# Mutating a nanobody against a phage tail assembly protein

The target was a phage tail assembly protein from Acetobacteraceae.

Target sequence, possibly a single domain: MTKKNVKVIKFDEIEVGGVKYDNVTVRKPTFGEKYLPQKKFKTTPPSPEEFLDYQIQLACKITDLPVEVFMQLESNVGEEIIDFLN

Starting nanobody, numbered sequentially along the chain: QVQLVESGGGLVQAGGSLRLSCAASERTFSTFEMGWFRQAPGKEREFVAAIRTVLGLTDYADSVKGRFTISRDNNKNTISLQMNSLKPEDTAVYYCAASDDLGPFRPPDDADHWGQGTQVTVSS

Co-folded model of the target and the binder:
């Protein structure tokens, strides 16, 4: 079954630099957005830490969330975003 | 746009130490990797060290491993390069660099933003 390509995720308000965030719209990345950066990994396969770093940065890039906001999300919210990108 | 300003260069005797700093104009944004490159006269620019902005993962050129340490200041978008046990072959202009793309730097010109450079001279 085909899933929706867009998901809205709500979360408890976070303020960074005077800007308030309480939701995010997550879209599916294109194949190129997801795959091409992986060709730059330092090792093959990447270490778990390198892969996690990539996943968070992809999430921030797709959602336009600042990294500082993403890293303050409750873990279940951050994981939900990352899971949707898979 | 990210603006990068290096500081801390100078003249030092071989075996000495020097600490470079680079301040970025943007705090949080799409900068995923910051680092240092260097260029000696008549040579191609070469990678020195990098740090990933999310988890703080580091990487170093073989020629500087164990002598140089890159670090990132919490919430200031500032990186530093501690250079110990300096050698004359470390003499170069050192450039701060930043990348907006996912994935690590690819030498020599993979960064999206470059500073103006700071001279490091190591006398024998």
């Amino acid at each position: 079954m085909t899933k929706k390509n867009v998901k809205v995720i709500k979360f408890d308000e976070i303020e960074v630099g005077g800007v308030k965030y309480d939701n995010v719209t997550v879209r599916k990345p294109t194949f190129g957005e997801k795959y091409l950066p992986q060709k730059k990994f330092k090792t093959t396969p990447p270490s778990p830490e390198e892969f996690l770093d990539y996943q968070i940065q992809l999430a921030c890039k797709i959602t336009d969330l600042p990294v500082e906001v993403f890293m303050q999300l409750e873990s279940n919210v951050g994981e939900e975003i990352i899971d949707f990108l898979n | 746009q990210v603006q990068l300003v290096e500081s801390g260069g100078g003249l030092v005797q071989a075996g000495g130490s020097l600490r470079l700093s680079c301040a970025a104009s943007e705090r949080t944004f799409s900068t995923f990797e910051m680092g240092w490159f260097r260029q000696a006269p008549g040579k191609e620019r070469e990678f020195v060290a990098a740090i990933r902005t999310v988890l703080g993962l580091t990487d170093y050129a073989d020629s500087v491993k164990g002598r140089f340490t890159i670090s990132r200041d919490n919430n200031k978008n500032t990186i530093s390069l501690q250079m110990n046990s300096l050698k004359p072959e470390d003499t170069a202009v050192y450039y701060c660099a930043a990348s907006d793309d996912l994935g690590p730097f690819r030498p020599p010109d993979d960064a999206d933003h470059w500073g103006q450079g700071t001279q490091v001279t190591v006398s024998s």

All structures and binding changes described here were computational predictions rather than experimental observations.

## Trial 1: T53S

The T53S variant was predicted to bind about as strongly as the starting nanobody, which remained the parent sequence. Binder Thr53 in CDR2 only grazed target Gln57, as did serine, suggesting that the extra methyl group contributed little. Elsewhere, binder Asp59 stopped packing against target Lys42.

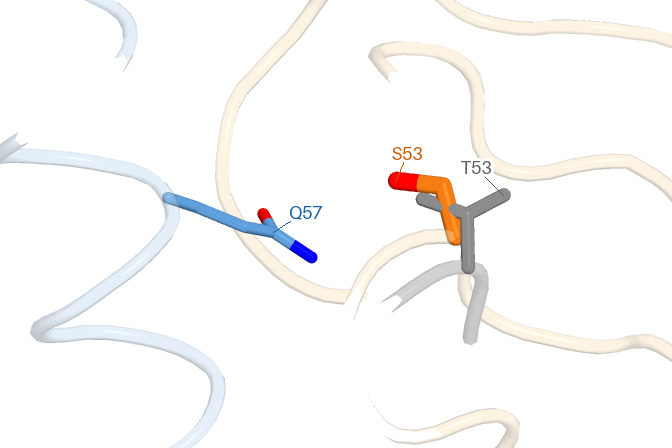
T53S beside target Gln57, with the old side chain gray, the new one orange and target residues blue. Each close-up shows one of several predicted models, with close polar atoms joined by dashes; the text follows the consensus of the predictions, so the two can differ.

## Trial 2: L55A/R106W

Incorporating L55A/R106W was predicted to reduce affinity, and both mutations were dropped. Binder Leu55 in CDR2 had packed against target Leu52 and Asp53, with a backbone hydrogen bond to the latter, while CDR3 Arg106 lay against target Lys40. The variant could not be placed reliably, so either lost leucine packing or added tryptophan bulk might have been responsible.

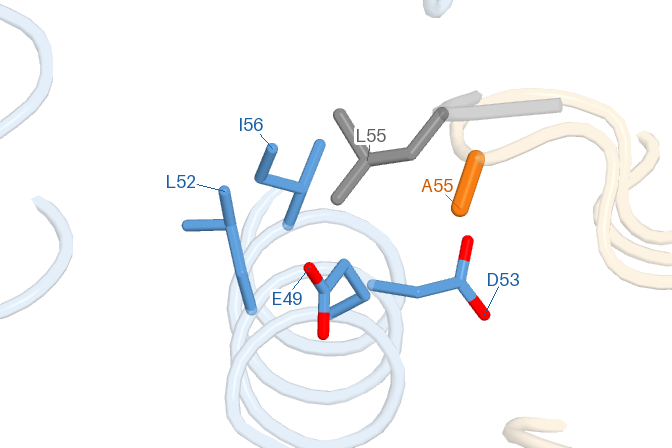
L55A with target Glu49, Leu52, Asp53 and Ile56.

## Trial 3: F32M

The model's output for F32M was impaired binding, so the parent sequence stood. Binder Phe32 in CDR1 had rested against target Gln57 and Lys61, with a backbone hydrogen bond to Gln57. Methionine gave no dependable structure; perhaps a rigid ring supported those long side chains better than a flexible thioether.

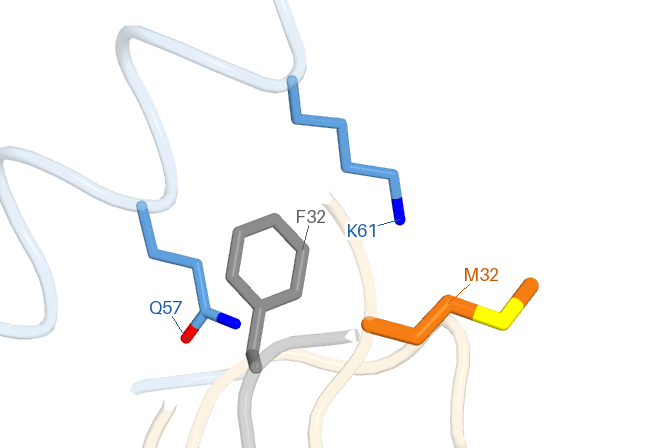
F32M with target Gln57 and Lys61.

## Trial 4: R52I

R52I in the binder was expected to lower affinity and was rejected. Arg52 in CDR2 had formed a salt bridge with target Asp53 and a hydrogen bond to target Gln57. The new binding geometry was uncertain, but an isoleucine side chain could offer neither interaction, suggesting a need for polarity here.

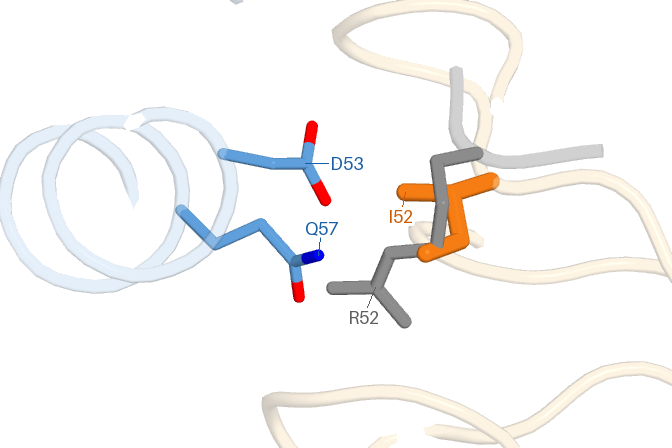
R52I with target Asp53 and Gln57.

## Trial 5: L57N

The L57N variant was predicted to bind less strongly and was set aside. Binder Leu57 in CDR2 had packed against target Glu49 and Glu50. No reliable complex emerged with asparagine, which may have covered the glutamates' hydrocarbon stems less well.

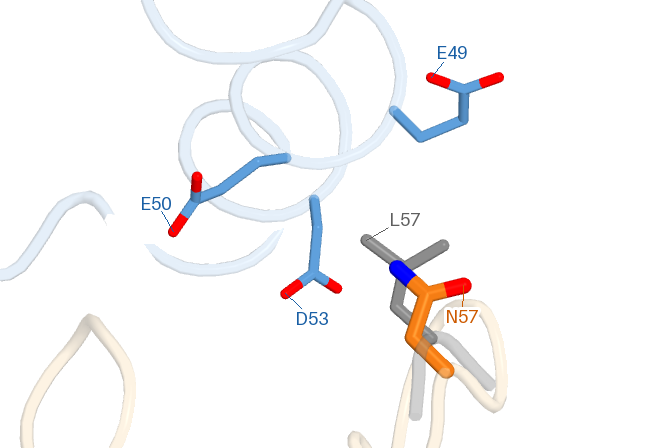
L57N with target Glu49, Glu50 and Asp53.

## Trial 6: D101W

Incorporating D101W left predicted affinity about the same, so the parent sequence was retained. Binder Asp101 in CDR3 had only brushed target Lys40, whereas tryptophan lay against target Pro37, Gln57, Leu58 and Lys61.

The binder shifted, and its Arg52 gained a salt bridge to target Glu50 but lost the hydrogen bond to Gln57. Binder Phe32 and Leu102 lost packing against target Lys61 and Gln57, respectively. Gains and losses plausibly cancelled.

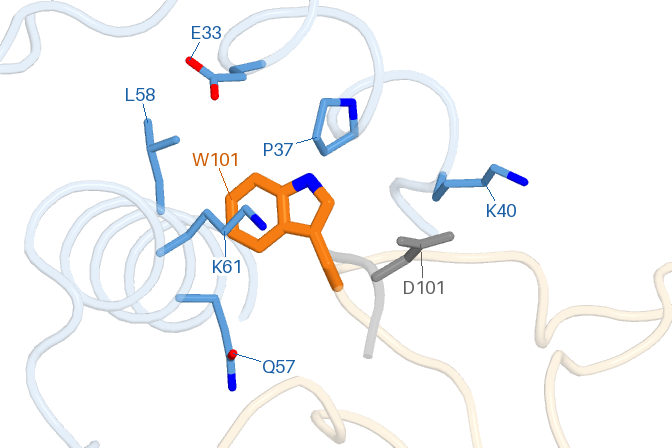
D101W with target Pro37, Lys40, Gln57, Leu58 and Lys61.

## Trial 7: L102I/P107L

For L102I/P107L, the model indicated improved binding, and this CDR3 variant became the parent sequence. Binder Ile102 kept leucine's contacts with target Pro37, Gln57 and Leu58, adding packing against Lys61 and a backbone hydrogen bond to Lys40. Binder residue 107 made no persistent contact before or after.

Binder Arg52 gained a salt bridge to target Glu50, although it and Phe32 lost their hydrogen bonds to target Gln57, and binder Pro104 left target Lys42. Isoleucine may have fitted better, or removing proline may have relaxed the loop; neither was tested alone.

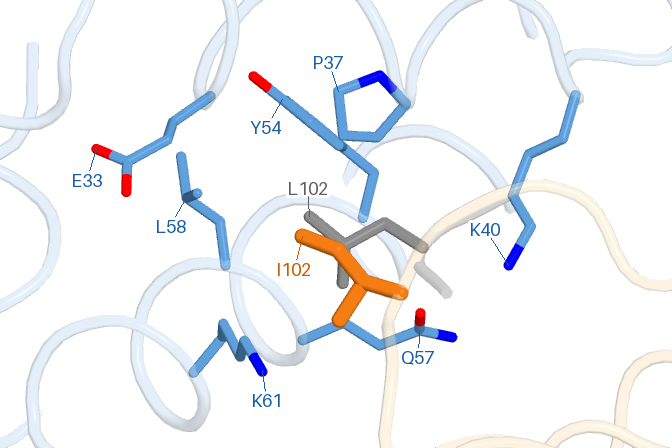
L102I with target Pro37, Lys40, Gln57, Leu58 and Lys61.

## Trial 8: L55T/D100N

L55T/D100N in the binder was expected to lower affinity sharply and was discarded. Binder Leu55 had packed against target Leu52 and Asp53, while CDR3 Asp100 scarcely reached target Lys61. Threonine offered less hydrophobic surface and asparagine removed a charge, but without a trustworthy structure the loss went unexplained.

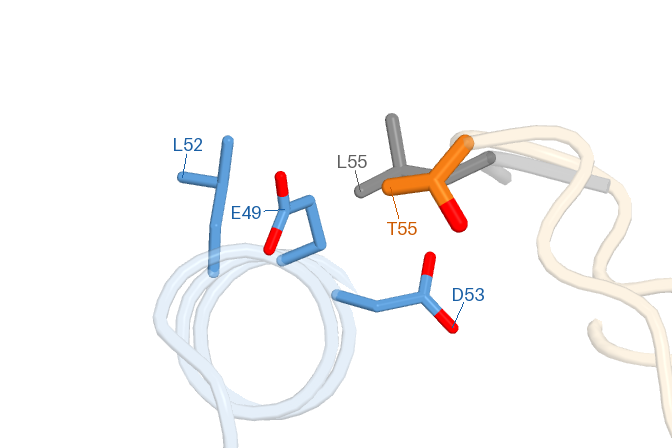
L55T with target Glu49, Leu52 and Asp53.

## Trial 9: T58P/I102V

The T58P/I102V variant was predicted to bind less strongly and was not kept. Binder Thr58 in CDR2 had skimmed target Lys42, whereas proline made no lasting contact. Binder Val102 preserved isoleucine's packing and added target Tyr54, but lost the backbone hydrogen bond to Lys40. Either the shorter side chain or proline's backbone constraint could have been costly.

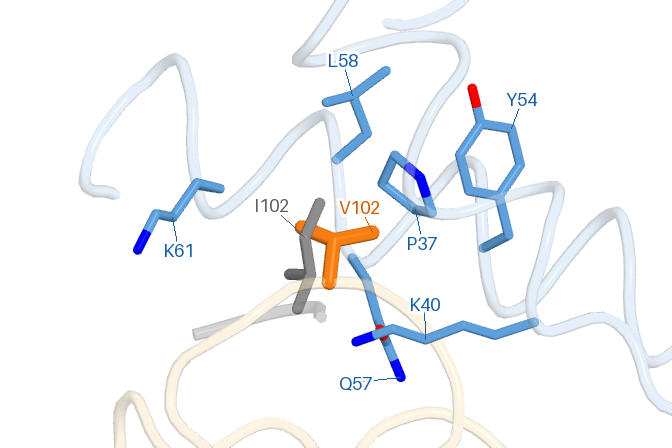
I102V with target Pro37, Lys40, Tyr54, Gln57, Leu58 and Lys61.

## Trial 10: V54A

Incorporating V54A was predicted to boost affinity, and the mutation joined the parent sequence. Binder Val54 in CDR2 had touched target Ile56 and Val67; alanine kept only Ile56. However, binder Thr53 now packed against target Val67, and binder Leu55 against target Ile56. Trimming the side chain apparently let its neighbours settle closer.

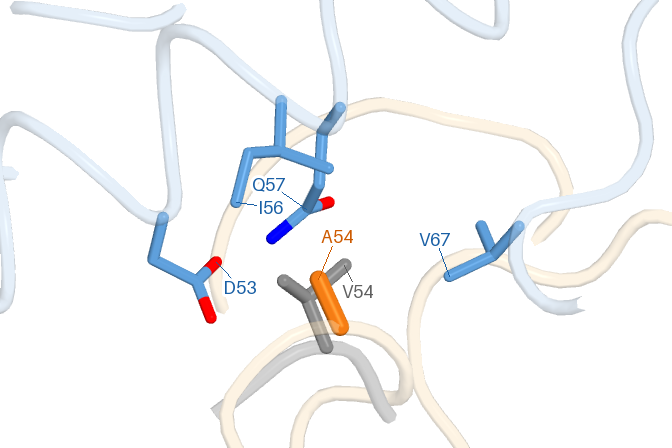
V54A with target Asp53, Ile56, Gln57 and Val67.

## Trial 11: L57V/I102V

The model returned impaired binding for L57V/I102V, leaving the parent sequence unchanged. Binder Leu57 had spanned target Glu49, Glu50 and Asp53, but valine reached only Glu49. Binder Val102 added target Tyr54 and Lys61 to isoleucine's current contacts, and binder Asp110 gained a salt bridge to target Lys40. Lost coverage at position 57 may have outweighed these gains, though the mutations were not separated.

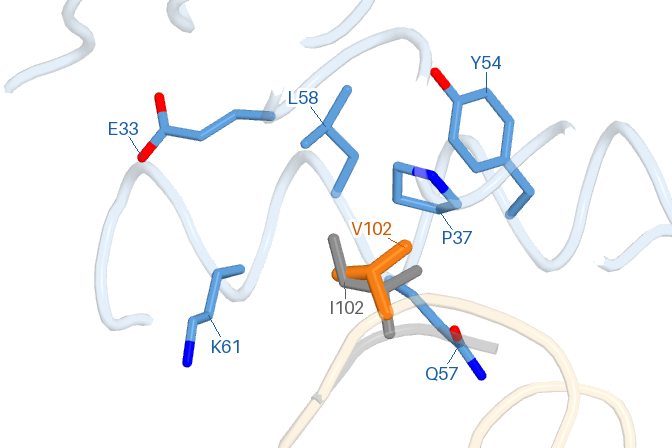
I102V with target Pro37, Tyr54, Gln57, Leu58 and Lys61.

## Trial 12: L55F/T58S

L55F/T58S in the binder was expected to weaken binding greatly and was rejected. Binder Leu55 had nestled against target Leu52, Asp53 and Ile56, and binder Thr58 by then had a backbone hydrogen bond to target Lys42. Phenylalanine might have crowded its site, but no reliable complex was available to show this.

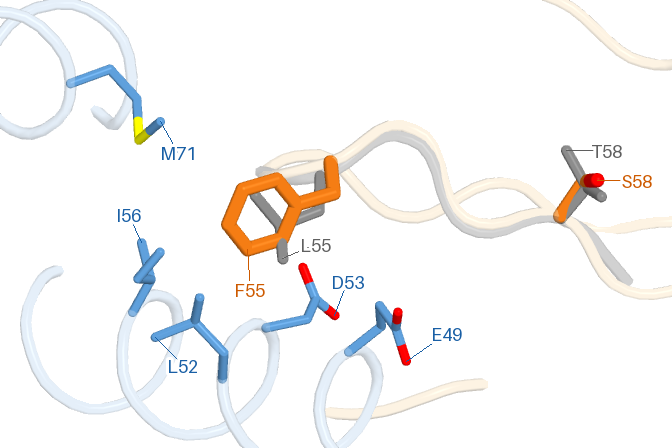
L55F/T58S with target Glu49, Leu52, Asp53, Ile56 and Met71.

## Trial 13: R52S/D100N

The R52S/D100N variant was predicted to bind more strongly and became the parent sequence. Binder Ser52 traded arginine's salt bridges with target Glu50 and Asp53 for a hydrogen bond to Asp53. Binder Asn100 made backbone and side-chain hydrogen bonds to target Lys61, which aspartate had hardly touched.

The binder shifted: its Ser30 gained a backbone hydrogen bond with target Val67, its Arg27 lost a salt bridge to target Glu68, and its Phe32 left target Gln57 and Cys60. Binder Glu26 and Glu33 also approached like charges on target Glu68 and Asp53, respectively. Unlike isoleucine, serine preserved hydrogen bonding at position 52, which may have mattered, although neither mutation could be credited alone.

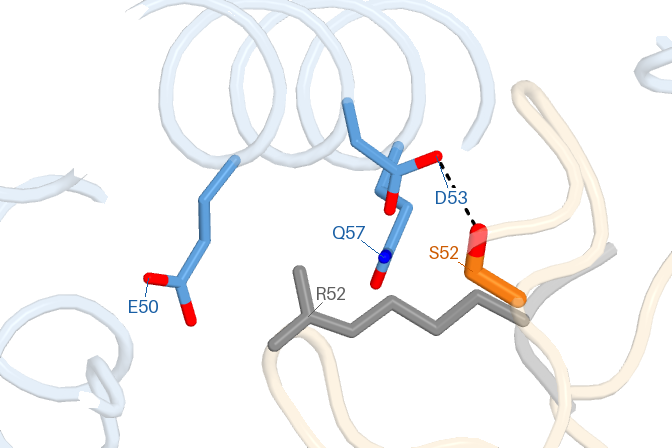
R52S with target Glu50, Asp53 and Gln57.

## Trial 14: T53S

Incorporating T53S made little difference to computed affinity, so threonine stayed. Binder Thr53 had packed against target Val67, while serine merely grazed Val67 and Gln57. Binder Glu33 gained a hydrogen bond to target Gln57, and binder Ala54 met target Asp53. Binder Ser30 and Asn100 each lost a hydrogen bond, while binder Glu26 moved away from target Glu68. These changes seemingly balanced.

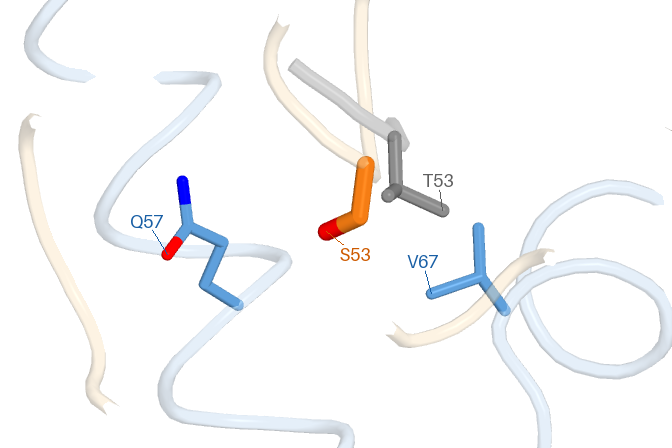
T53S with target Gln57 and Val67.

## Trial 15: L55G/L57F

Model output for L55G/L57F showed severely impaired binding, and the pair was dropped. The binder's leucines had together covered target Glu49, Glu50, Leu52, Asp53 and Ile56. The variant had no convincing placement; glycine may have loosened CDR2, or phenylalanine may have fitted poorly.

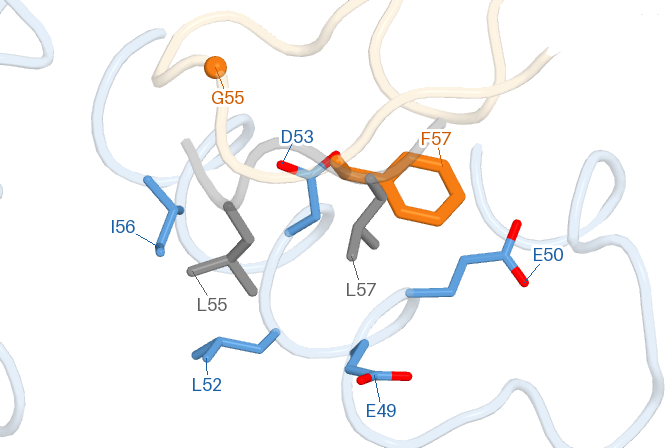
L55G/L57F with target Glu49, Glu50, Leu52, Asp53 and Ile56.

## Trial 16: L55T

L55T in the binder was expected to raise affinity and was kept. Thr55 gave up leucine's packing against target Leu52 and Ile56, but retained the contacts with target Asp53 and added a side-chain hydrogen bond to it. Binder Arg27 regained its salt bridge to target Glu68, and binder Phe29 and Phe32 packed against target Pro66 and Gln57, respectively. Binder Glu26 left target Glu68, although binder Ser30 lost its bond to target Val67.

The same mutation had fared badly alongside D100N in trial 8, before V54A and R52S. Its hydroxyl may have become useful only once the surrounding loop had changed.

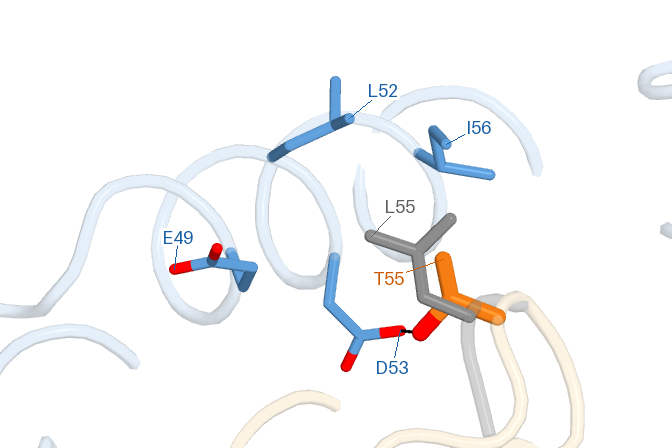
L55T with target Glu49, Leu52, Asp53 and Ile56.

## The final design and the target's preferences

The best design carried R52S/V54A/L55T/D100N/L102I/P107L and was predicted to bind far better than the starting nanobody, with a confidently modelled interface.

Final sequence: QVQLVESGGGLVQAGGSLRLSCAASERTFSTFEMGWFRQAPGKEREFVAAISTATGLTDYADSVKGRFTISRDNNKNTISLQMNSLKPEDTAVYYCAASNDIGPFRLPDDADHWGQGTQVTVSS

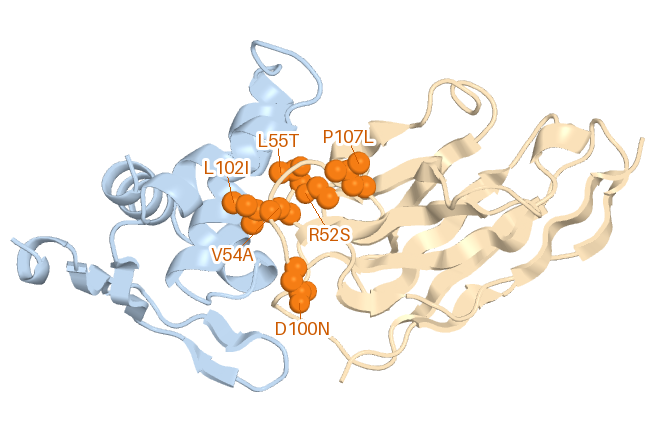
The final complex, with the target pale blue, the binder pale orange and mutated side chains as orange spheres.

In CDR2, the predictions favored small hydroxyl side chains, Ser52 and Thr55, facing target Asp53, a compact Ala54 against target Ile56 and Val67, and Leu57 spanning target Glu49, Glu50 and Asp53. In CDR1, they favored aromatic Phe32 against target Gln57, Cys60 and Lys61. In CDR3, the preferred design placed hydrophobic Ile102 among target Pro37, Tyr54 and Leu58, and neutral, polar Asn100 beside target Lys61, although these two and Ser52 arrived only in paired mutations. Binder Arg27, Asp59 and Asp110, never varied, supplied salt bridges to target Glu68, Lys42 and Lys40, respectively.

The predictions argued against methionine at binder position 32, isoleucine at 52 and asparagine at 57. They also disfavored pairs containing glycine, alanine or phenylalanine at 55, valine or phenylalanine at 57, or valine at 102.